# Editing a minibinder against a Nocardiaceae inorganic diphosphatase

The target is an inorganic diphosphatase from Nocardiaceae, an enzyme that splits pyrophosphate into phosphate. The site considered here spans strands and loops, with a mix of acidic, basic, aromatic and aliphatic side chains.

Target sequence: MARHYLGQPVGLVFDRPYGSLHPVHGFRYEANYGYVPGTLAPDGDELDAYYLGPEYPMQTAHGVCIAIVHRHGDDDDKLVVTPTGTDLDNAHIAAAIAFQEIPGRYDIIRH

Starting minibinder, 70 residues: MRRYFKDREEFREFLRESFRLYLRLRGLPAPSPAEMEARVTATAARITRRDLREARKWDRRLREVFREQQ

Predicted complex (target, then binder):
């Protein structure tokens, strides 16, 4: 389902805005993080998404899905969304999500 | 919370273990028992169902990472 969004415009709601603390682990979100409203991921909740580029807290945004974070051994992919017209290579995506993703334990899937 | 846990104590133990896993990942020292309970209480008051789902998945991944390092 997540791969359907590659190259597509998408709207996001951020329940973990840039700078907020993860409620369980306590690390700081170094990207606006949230979900695509009204979608279902394989786990029954909304589809998760990173919004990369802006380094300030936001409540919502629109952008284009430029990549998918596929965690190894997990059926829960995450969208990588950027402002329209902005692209990031895989190295920049990896750096931007390192606050939450474990190196070597995921793949970045492109359009 | 009843979707995932039998009672409040099982839920609180999950939160303690989740935090311990993260501290191990970062190489950070364990908090005192009092600091741990205060943190768990604060987290329990703020955690959403979505946060809980994500934490359960992430913790599974962390245990796998630590197992593979042994």
């Amino acid at each position: 389902m997540a791969r359907h969004y590659l190259g597509q415009p998408v709207g996001l709601v951020f329940d973990r805005p840039y700078g907020s603390l993860h409620p369980v682990h306590g690390f700081r979100y170094e990207a606006n993080y949230g979900y695509v409203p009204g979608t279902l991921a394989p786990d029954g909740d909304e589809l998760d998404a990173y919004y990369l580029g802006p380094e300030y807290p936001m409540q919502t945004a629109h952008g284009v899905c430029i990549a998918i974070v596929h965690r190894h051994g997990d059926d829960d992919d995450k969208l990588v969304v950027t402002p329209t017209g902005t692209d990031l290579d895989n190295a920049h995506i990896a750096a931007a999500i390192a606050f939450q993703e474990i190196p070597g334990r995921y793949d970045i899937i492109r359009h | 919370m009843r979707r995932y846990f039998k009672d409040r104590e099982e839920f609180r133990e999950f939160l303690r273990e989740s935090f311990r896993l993260y501290l191990r990942l970062r190489g950070l020292p364990a908090p005192s028992p009092a600091e741990m309970e205060a943190r768990v209480t604060a987290t329990a008051a703020r955690i959403t169902r979505r946060d809980l789902r994500e934490a359960r998945k992430w913790d599974r991944r962390l245990r796998e990472v630590f197992r593979e390092q042994q």

All structures here are predicted, and every binding outcome is computed from those models rather than measured. Each mutant is made from the best design so far, called the reference, and compared with it. The first reference is the starting design, which cannot be placed reliably on the target.

## Mutant 1: F19Y

Problem: F19Y adds a hydroxyl to the binder's Phe19 in helix 1, whose contacts are unknown. Does the predicted hold on the target change?

Solution: Not really; it is much as before. The binder's placement stays uncertain.

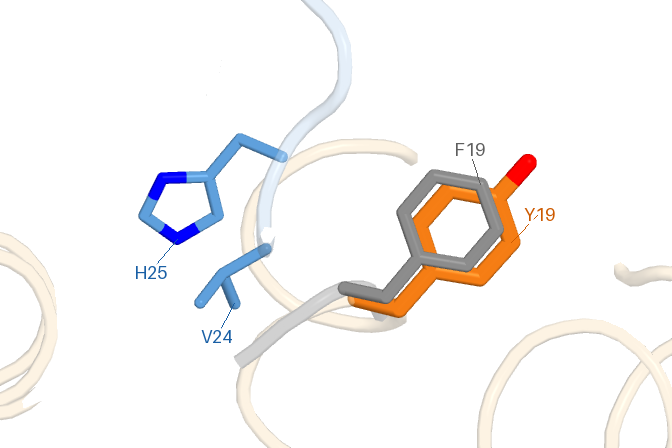
F19Y, with the old side chain gray, the new one orange, and target Val24 and His25 blue. Only one of the repeated predictions is pictured each time, with dashes for its possible hydrogen bonds; the text counts only contacts that most of the models share.

## Mutant 2: R50K

Problem: R50K swaps one positive side chain for another in helix 3. What is the expected binding outcome?

Solution: Likely comparable to the reference. The charge is conserved, but neither residue can be assigned partners.

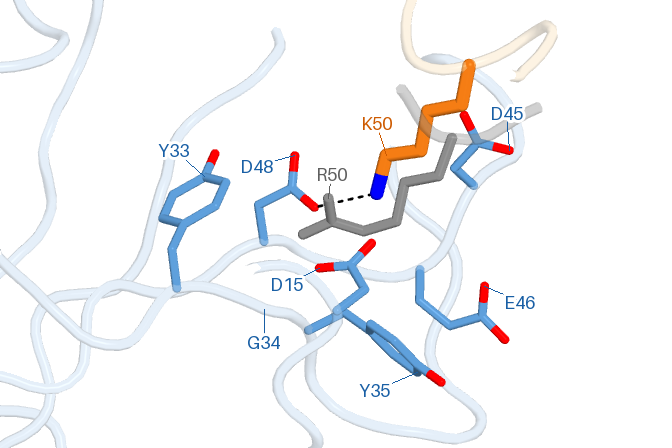
R50K with target Asp15, Tyr35 and Asp48.

## Mutant 3: R39E and R61A

Problem: R39E reverses a charge in helix 2, and R61A removes one in helix 3. Would dropping this mutant mean missing a better binder?

Solution: No; predicted binding declines. Without a dependable complex, the cause is unclear.

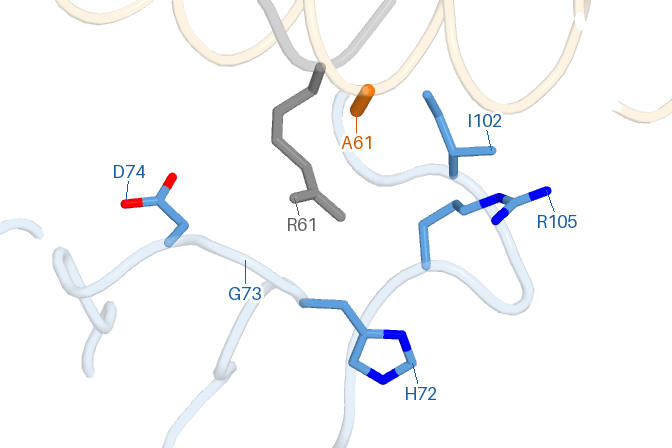
R61A with target His72, Asp74 and Arg105.

## Mutant 4: T43W

Problem: T43W puts a large aromatic side chain in helix 2. Is predicted binding better or worse?

Solution: Worse. The added bulk may be hard to accommodate, though the model is too uncertain to show it.

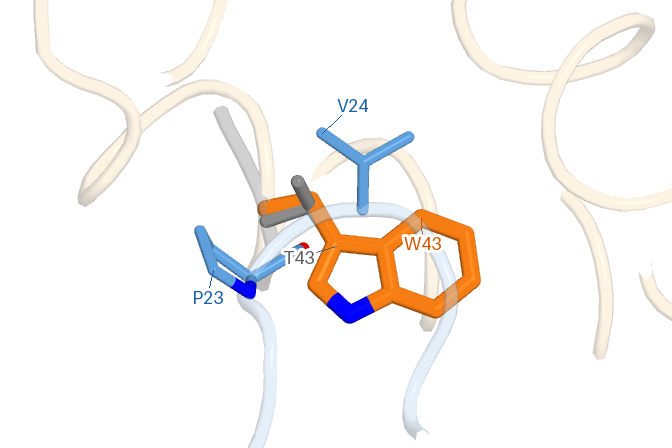
T43W with target Pro23 and Val24.

## Mutant 5: V65L

Problem: V65L lengthens a hydrophobic side chain in helix 3. Is the modelled binder stronger or weaker?

Solution: Neither; it is about equivalent, and still has no settled position on the target.

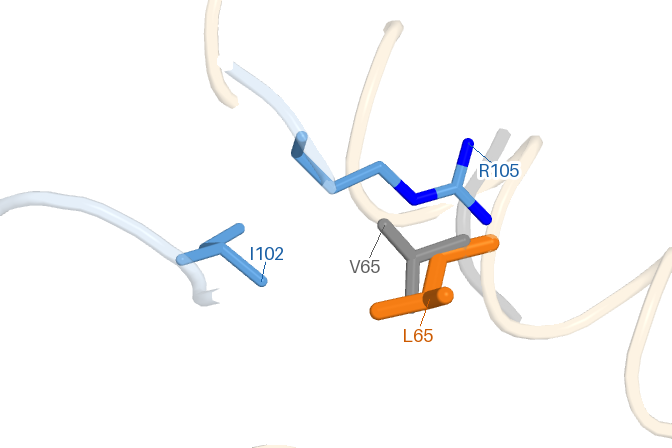
V65L with target Ile102 and Arg105.

## Mutant 6: D59Y

Problem: D59Y trades an acid for an aromatic ring in helix 3. Would you expect it to help engage the target?

Solution: No, predicted engagement seems unaffected. How the chains meet remains unresolved.

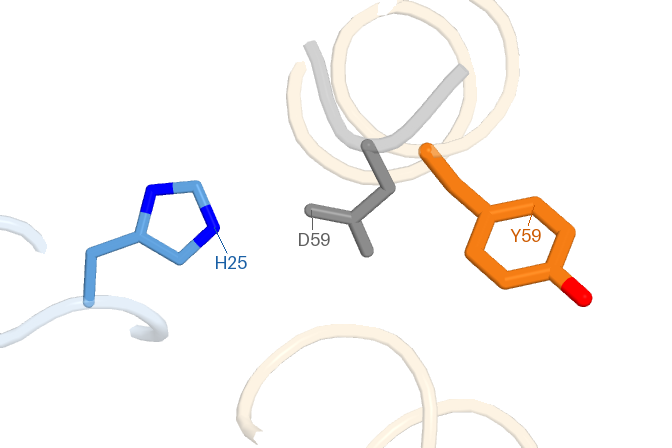
D59Y with target His25.

## Mutant 7: D51N and E54G

Problem: D51N and E54G remove two negative charges from helix 3. Does the binder hold on any differently?

Solution: Yes, it is predicted to lose hold. The charges may matter, or glycine may loosen the helix, but there are no reliable contacts to judge by.

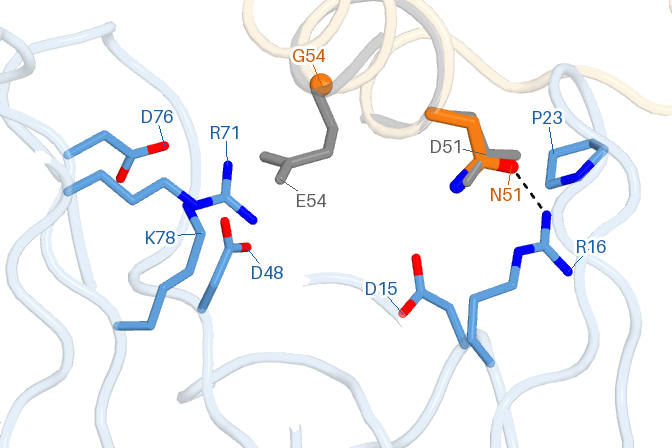
D51N and E54G with target Arg16, Arg71 and Lys78.

## Mutant 8: K57Y, D59T and V65D

Problem: K57Y, D59T and V65D redistribute charge along helix 3. How should binding compare with the reference?

Solution: It is expected to be comparable. Placement is still doubtful, so this says little about each position.

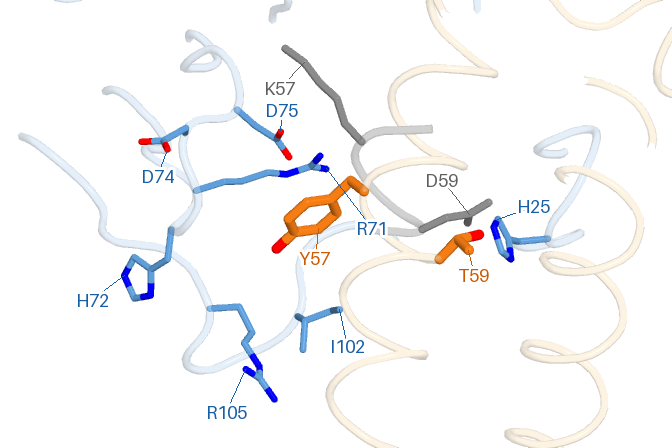
K57Y and D59T with target His25, Arg71 and Asp74.

## Mutant 9: T43A

Problem: T43A shrinks the binder's Thr43 in helix 2, which has no established partners. Would skipping it mean missing a better binder?

Solution: Yes, keep it; it is predicted to bind better and becomes the reference. The binder now takes a credible position, with its Ala43 just grazing target Pro23 and Val24. Since tryptophan does worse here, a small residue probably lets the helix approach.

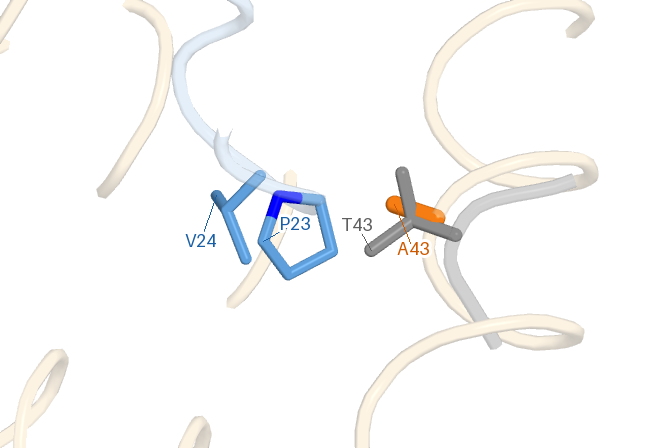
T43A with target Pro23 and Val24.

## Mutant 10: R53L

Problem: R53L replaces the binder's Arg53 in helix 3, which forms salt bridges with target Asp45, Asp48 and Asp76. Does that leave predicted binding better or worse?

Solution: Worse, and the placement becomes uncertain again. Leucine cannot pair with these acids, which suggests that the arginine is an anchor.

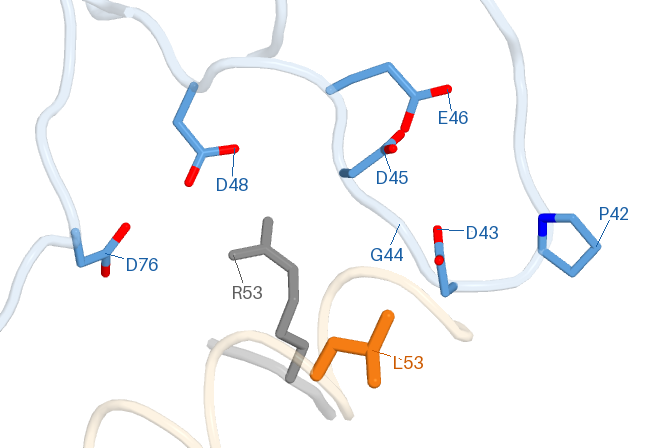
R53L with target Asp45, Asp48 and Asp76.

## Mutant 11: R61E and L62A

Problem: R61E and L62A alter helix 3. Binder Arg61 lies against target Asp74 and the like-charged Arg71, and hydrogen-bonds to the backbone of Arg105. Binder Leu62 rests on target Ile102. Is the mutant stronger or weaker?

Solution: Stronger, by prediction, and both edits carry forward. Binder Glu61 forms a salt bridge with target Arg105 and a hydrogen bond to the backbone of Gly73, though it sits near the acidic Asp74. Binder Ala62 only brushes target Ile102. Relief of repulsion from target Arg71 may contribute, but the two edits are not separated.

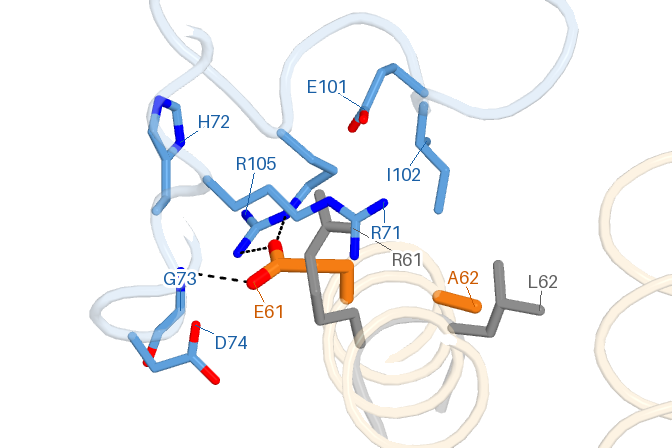
R61E and L62A with target Arg71, Ile102 and Arg105.

## Mutant 12: R39H

Problem: R39H replaces the binder's Arg39 in helix 2, which hydrogen-bonds to the backbone of target Val24 and His25. Should it help engagement?

Solution: No, computed engagement is about the same, and the reference stays. Histidine keeps the bond to target Val24. The other bond and a few contacts elsewhere disappear, apparently at little cost.

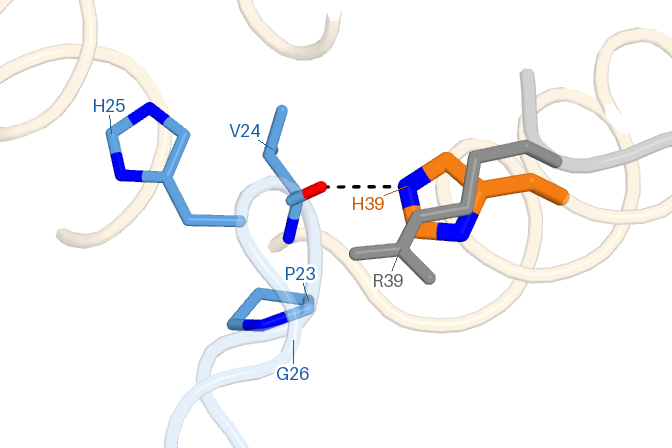
R39H with target Val24 and His25.

## Mutant 13: A55L

Problem: A55L enlarges the binder's Ala55 in helix 3, which makes no consistent contact. Does the hold on the target change?

Solution: Yes, the predicted hold is far better, and this becomes the reference. Leucine nestles against target Val24 and His25. It probably buries surface that alanine cannot reach, outweighing a salt bridge and hydrogen bonds lost elsewhere.

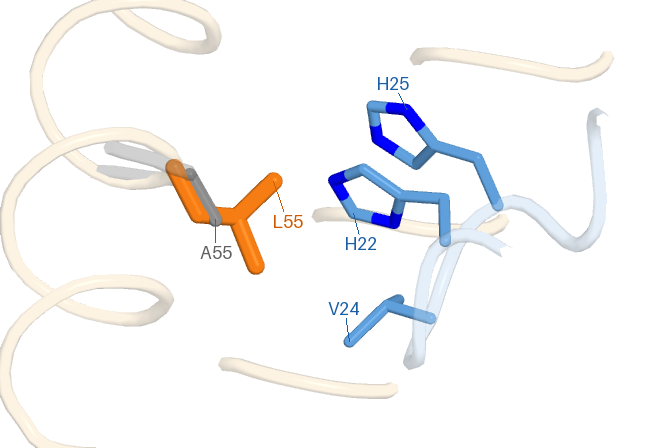
A55L with target His22, Val24 and His25.

## Mutant 14: R39H, I47V and E61Q

Problem: R39H, I47V and E61Q come together. Binder Arg39 now only skims target Val24 to Gly26, and the binder's loop residue Ile47 rests on target Pro23. Binder Glu61 pairs with target Arg105, close to Asp74. What outcome do you expect?

Solution: Binding is predicted to improve, and all three edits join the reference. Binder His39 hydrogen-bonds to the backbone of target Val24, and binder Val47 stays on target Pro23. Binder Gln61 lies along target Arg71 and bonds to the backbone of His72. A neutral amide may suit this patch of mixed charge, but no single edit can take the credit.

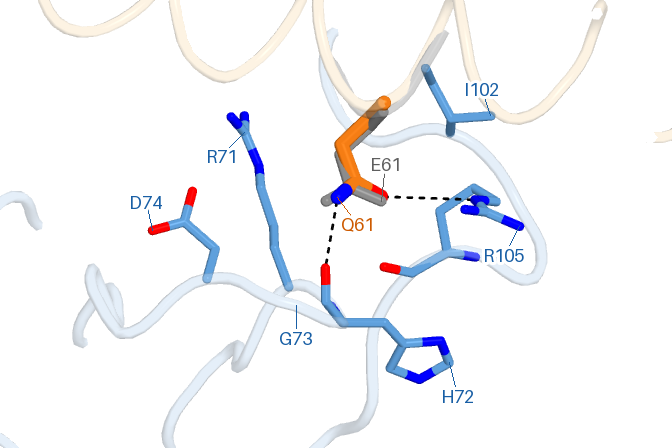
E61Q with target Arg71, His72, Asp74 and Arg105.

## Mutant 15: L15F, R53W and V65M

Problem: L15F alters helix 1, while R53W and V65M alter helix 3. Binder Leu15 hardly reaches target Val24, binder Arg53 bridges to target Asp43, Asp45, Asp48 and Asp76, and binder Val65 leans on target Arg105. Would dropping this mutant lose a better binder?

Solution: No, drop it; predicted binding falls sharply. Phenylalanine meets target Val24 and methionine stays on Arg105, while tryptophan merely rests against Asp43. Binder Lys57 also loses its salt bridge to target Asp43. Given R53L, losing the arginine is the likeliest cause, though the other edits may contribute.

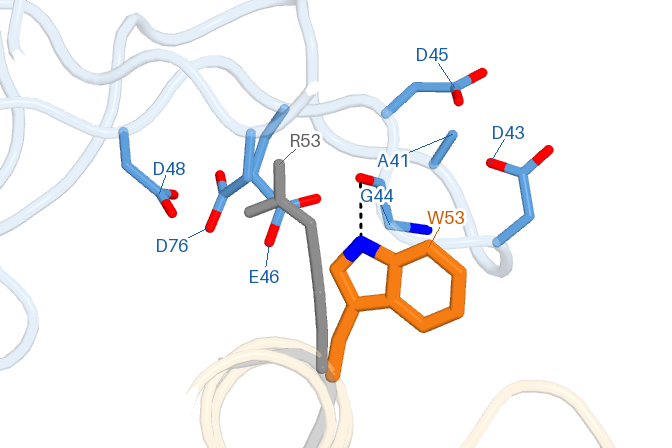
R53W with target Asp43, Asp45, Asp48 and Asp76.

## Mutant 16: R46H, Q61S and A62I

Problem: R46H replaces binder Arg46 in helix 2, which lies on target Pro23 and bonds to its backbone. Q61S shortens the glutamine touching target Arg71 and His72, and A62I enlarges the alanine grazing target Ile102. Is predicted binding better or worse?

Solution: Worse. Histidine scarcely meets target Arg16 and Pro23, serine only skims target Arg105, and isoleucine finds no lasting partner. The shorter side chains may fail to reach the target's backbone, but other contacts shift too and the blame cannot be divided.

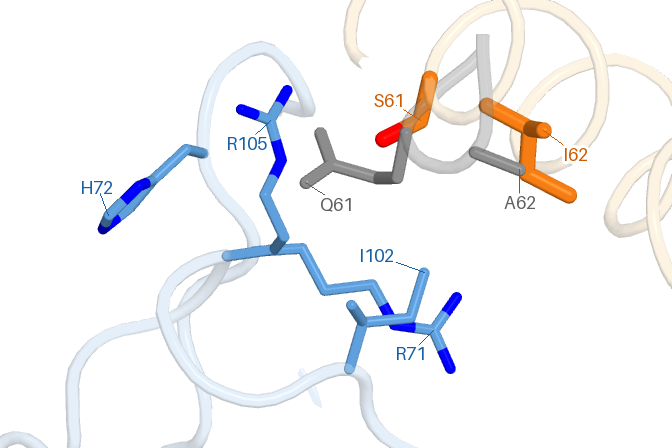
Q61S and A62I with target Arg71, His72, Ile102 and Arg105.

## Mutant 17: E54N

Problem: E54N replaces binder Glu54 in helix 3, which forms salt bridges with target Arg71 and Lys78 but sits near the like-charged Asp48. Is this a stronger binder or a weaker one?

Solution: A weaker one, by prediction. Asparagine hydrogen-bonds to target Lys78 but cannot form salt bridges. Those attractions appear to be worth more than the repulsion removed.

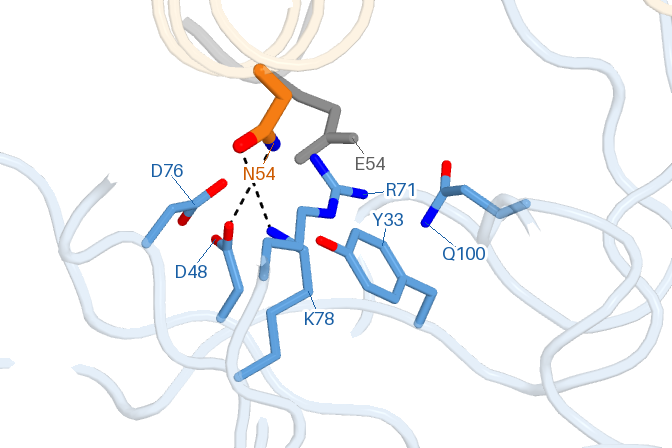
E54N with target Asp48, Arg71 and Lys78.

## Mutant 18: F19Y

Problem: F19Y returns, now with binder Phe19 resting on target Val24. Would you expect it to help?

Solution: No, modelled engagement seems unaffected, and the reference stays. Tyrosine makes the same contact, so the hydroxyl apparently adds little.

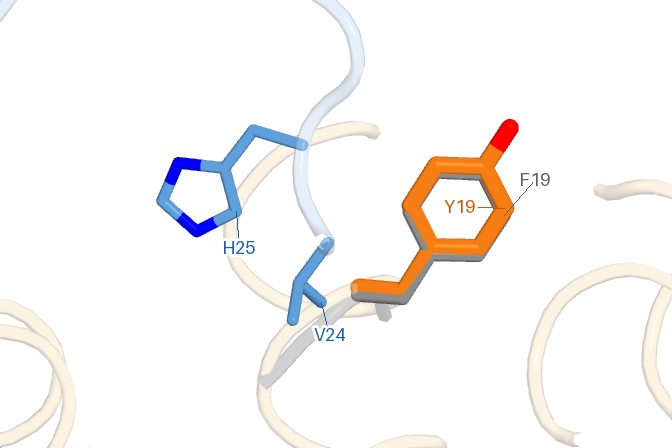
F19Y with target Val24 and His25.

## Mutant 19: Q61R

Problem: Q61R restores arginine where binder Gln61 touches target Arg71 and bonds to the backbone of His72. Does the binder hold on any differently?

Solution: Yes, its predicted hold weakens. The backbone bond is gone, and arginine puts a positive charge against target Arg71. Binder Arg53 also loses contact with target Asp43. Repulsion and the lost bonds plausibly explain the decline.

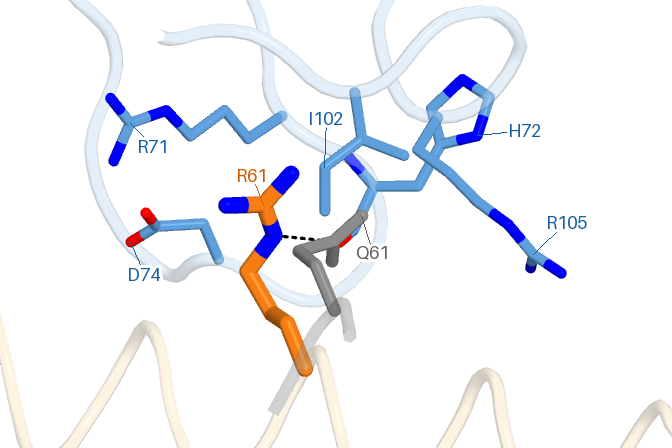
Q61R with target Arg71, His72 and Asp74.

## The resulting design

The best design is mutant 14, which carries R39H, T43A, I47V, A55L, R61Q and L62A relative to the start. It is predicted to bind far better than the starting design, and its interface is modelled with confidence.

Final sequence: MRRYFKDREEFREFLRESFRLYLRLRGLPAPSPAEMEAHVTAAAARVTRRDLRELRKWDRQAREVFREQQ

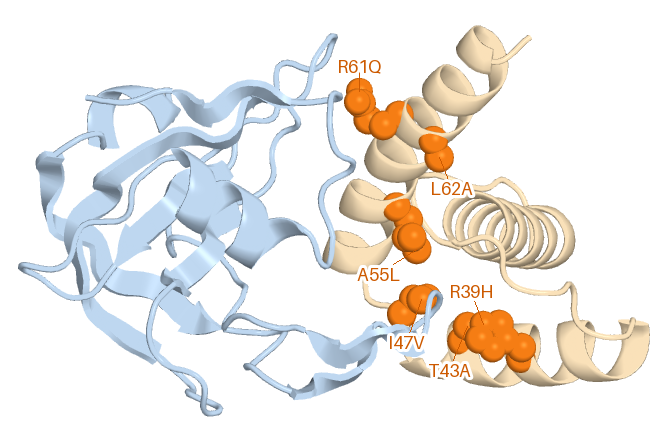
The final complex, with the target pale blue, the binder pale orange and side chains that differ from the start as orange spheres.

## What this target wants from a binder

The predictions favor a helix 3 whose charges complement the target's. Binder Arg53 faces target Asp43, Asp45, Asp48 and Asp76, while binder Glu54 pairs with target Arg71 and Lys78. Single edits support both. The binder's Arg50, Asp51 and Lys57 add salt bridges, though their individual worth is not established.

Around target His22 to His25, the models favor a close fit, with leucine at binder position 55 and a small alanine at 43. Either phenylalanine or tyrosine serves at binder position 19. Binder Arg46 reaches the backbone of target Pro23, and the untested binder Trp58 lies against target His25 and Ile102. At binder position 61, neutral glutamine suits the mixed charges nearby.

The predictions argue against hydrophobic replacements for binder Arg53, removal of the acid at 54, bulk at 43, and a positive charge at 61 beside the target's Arg71.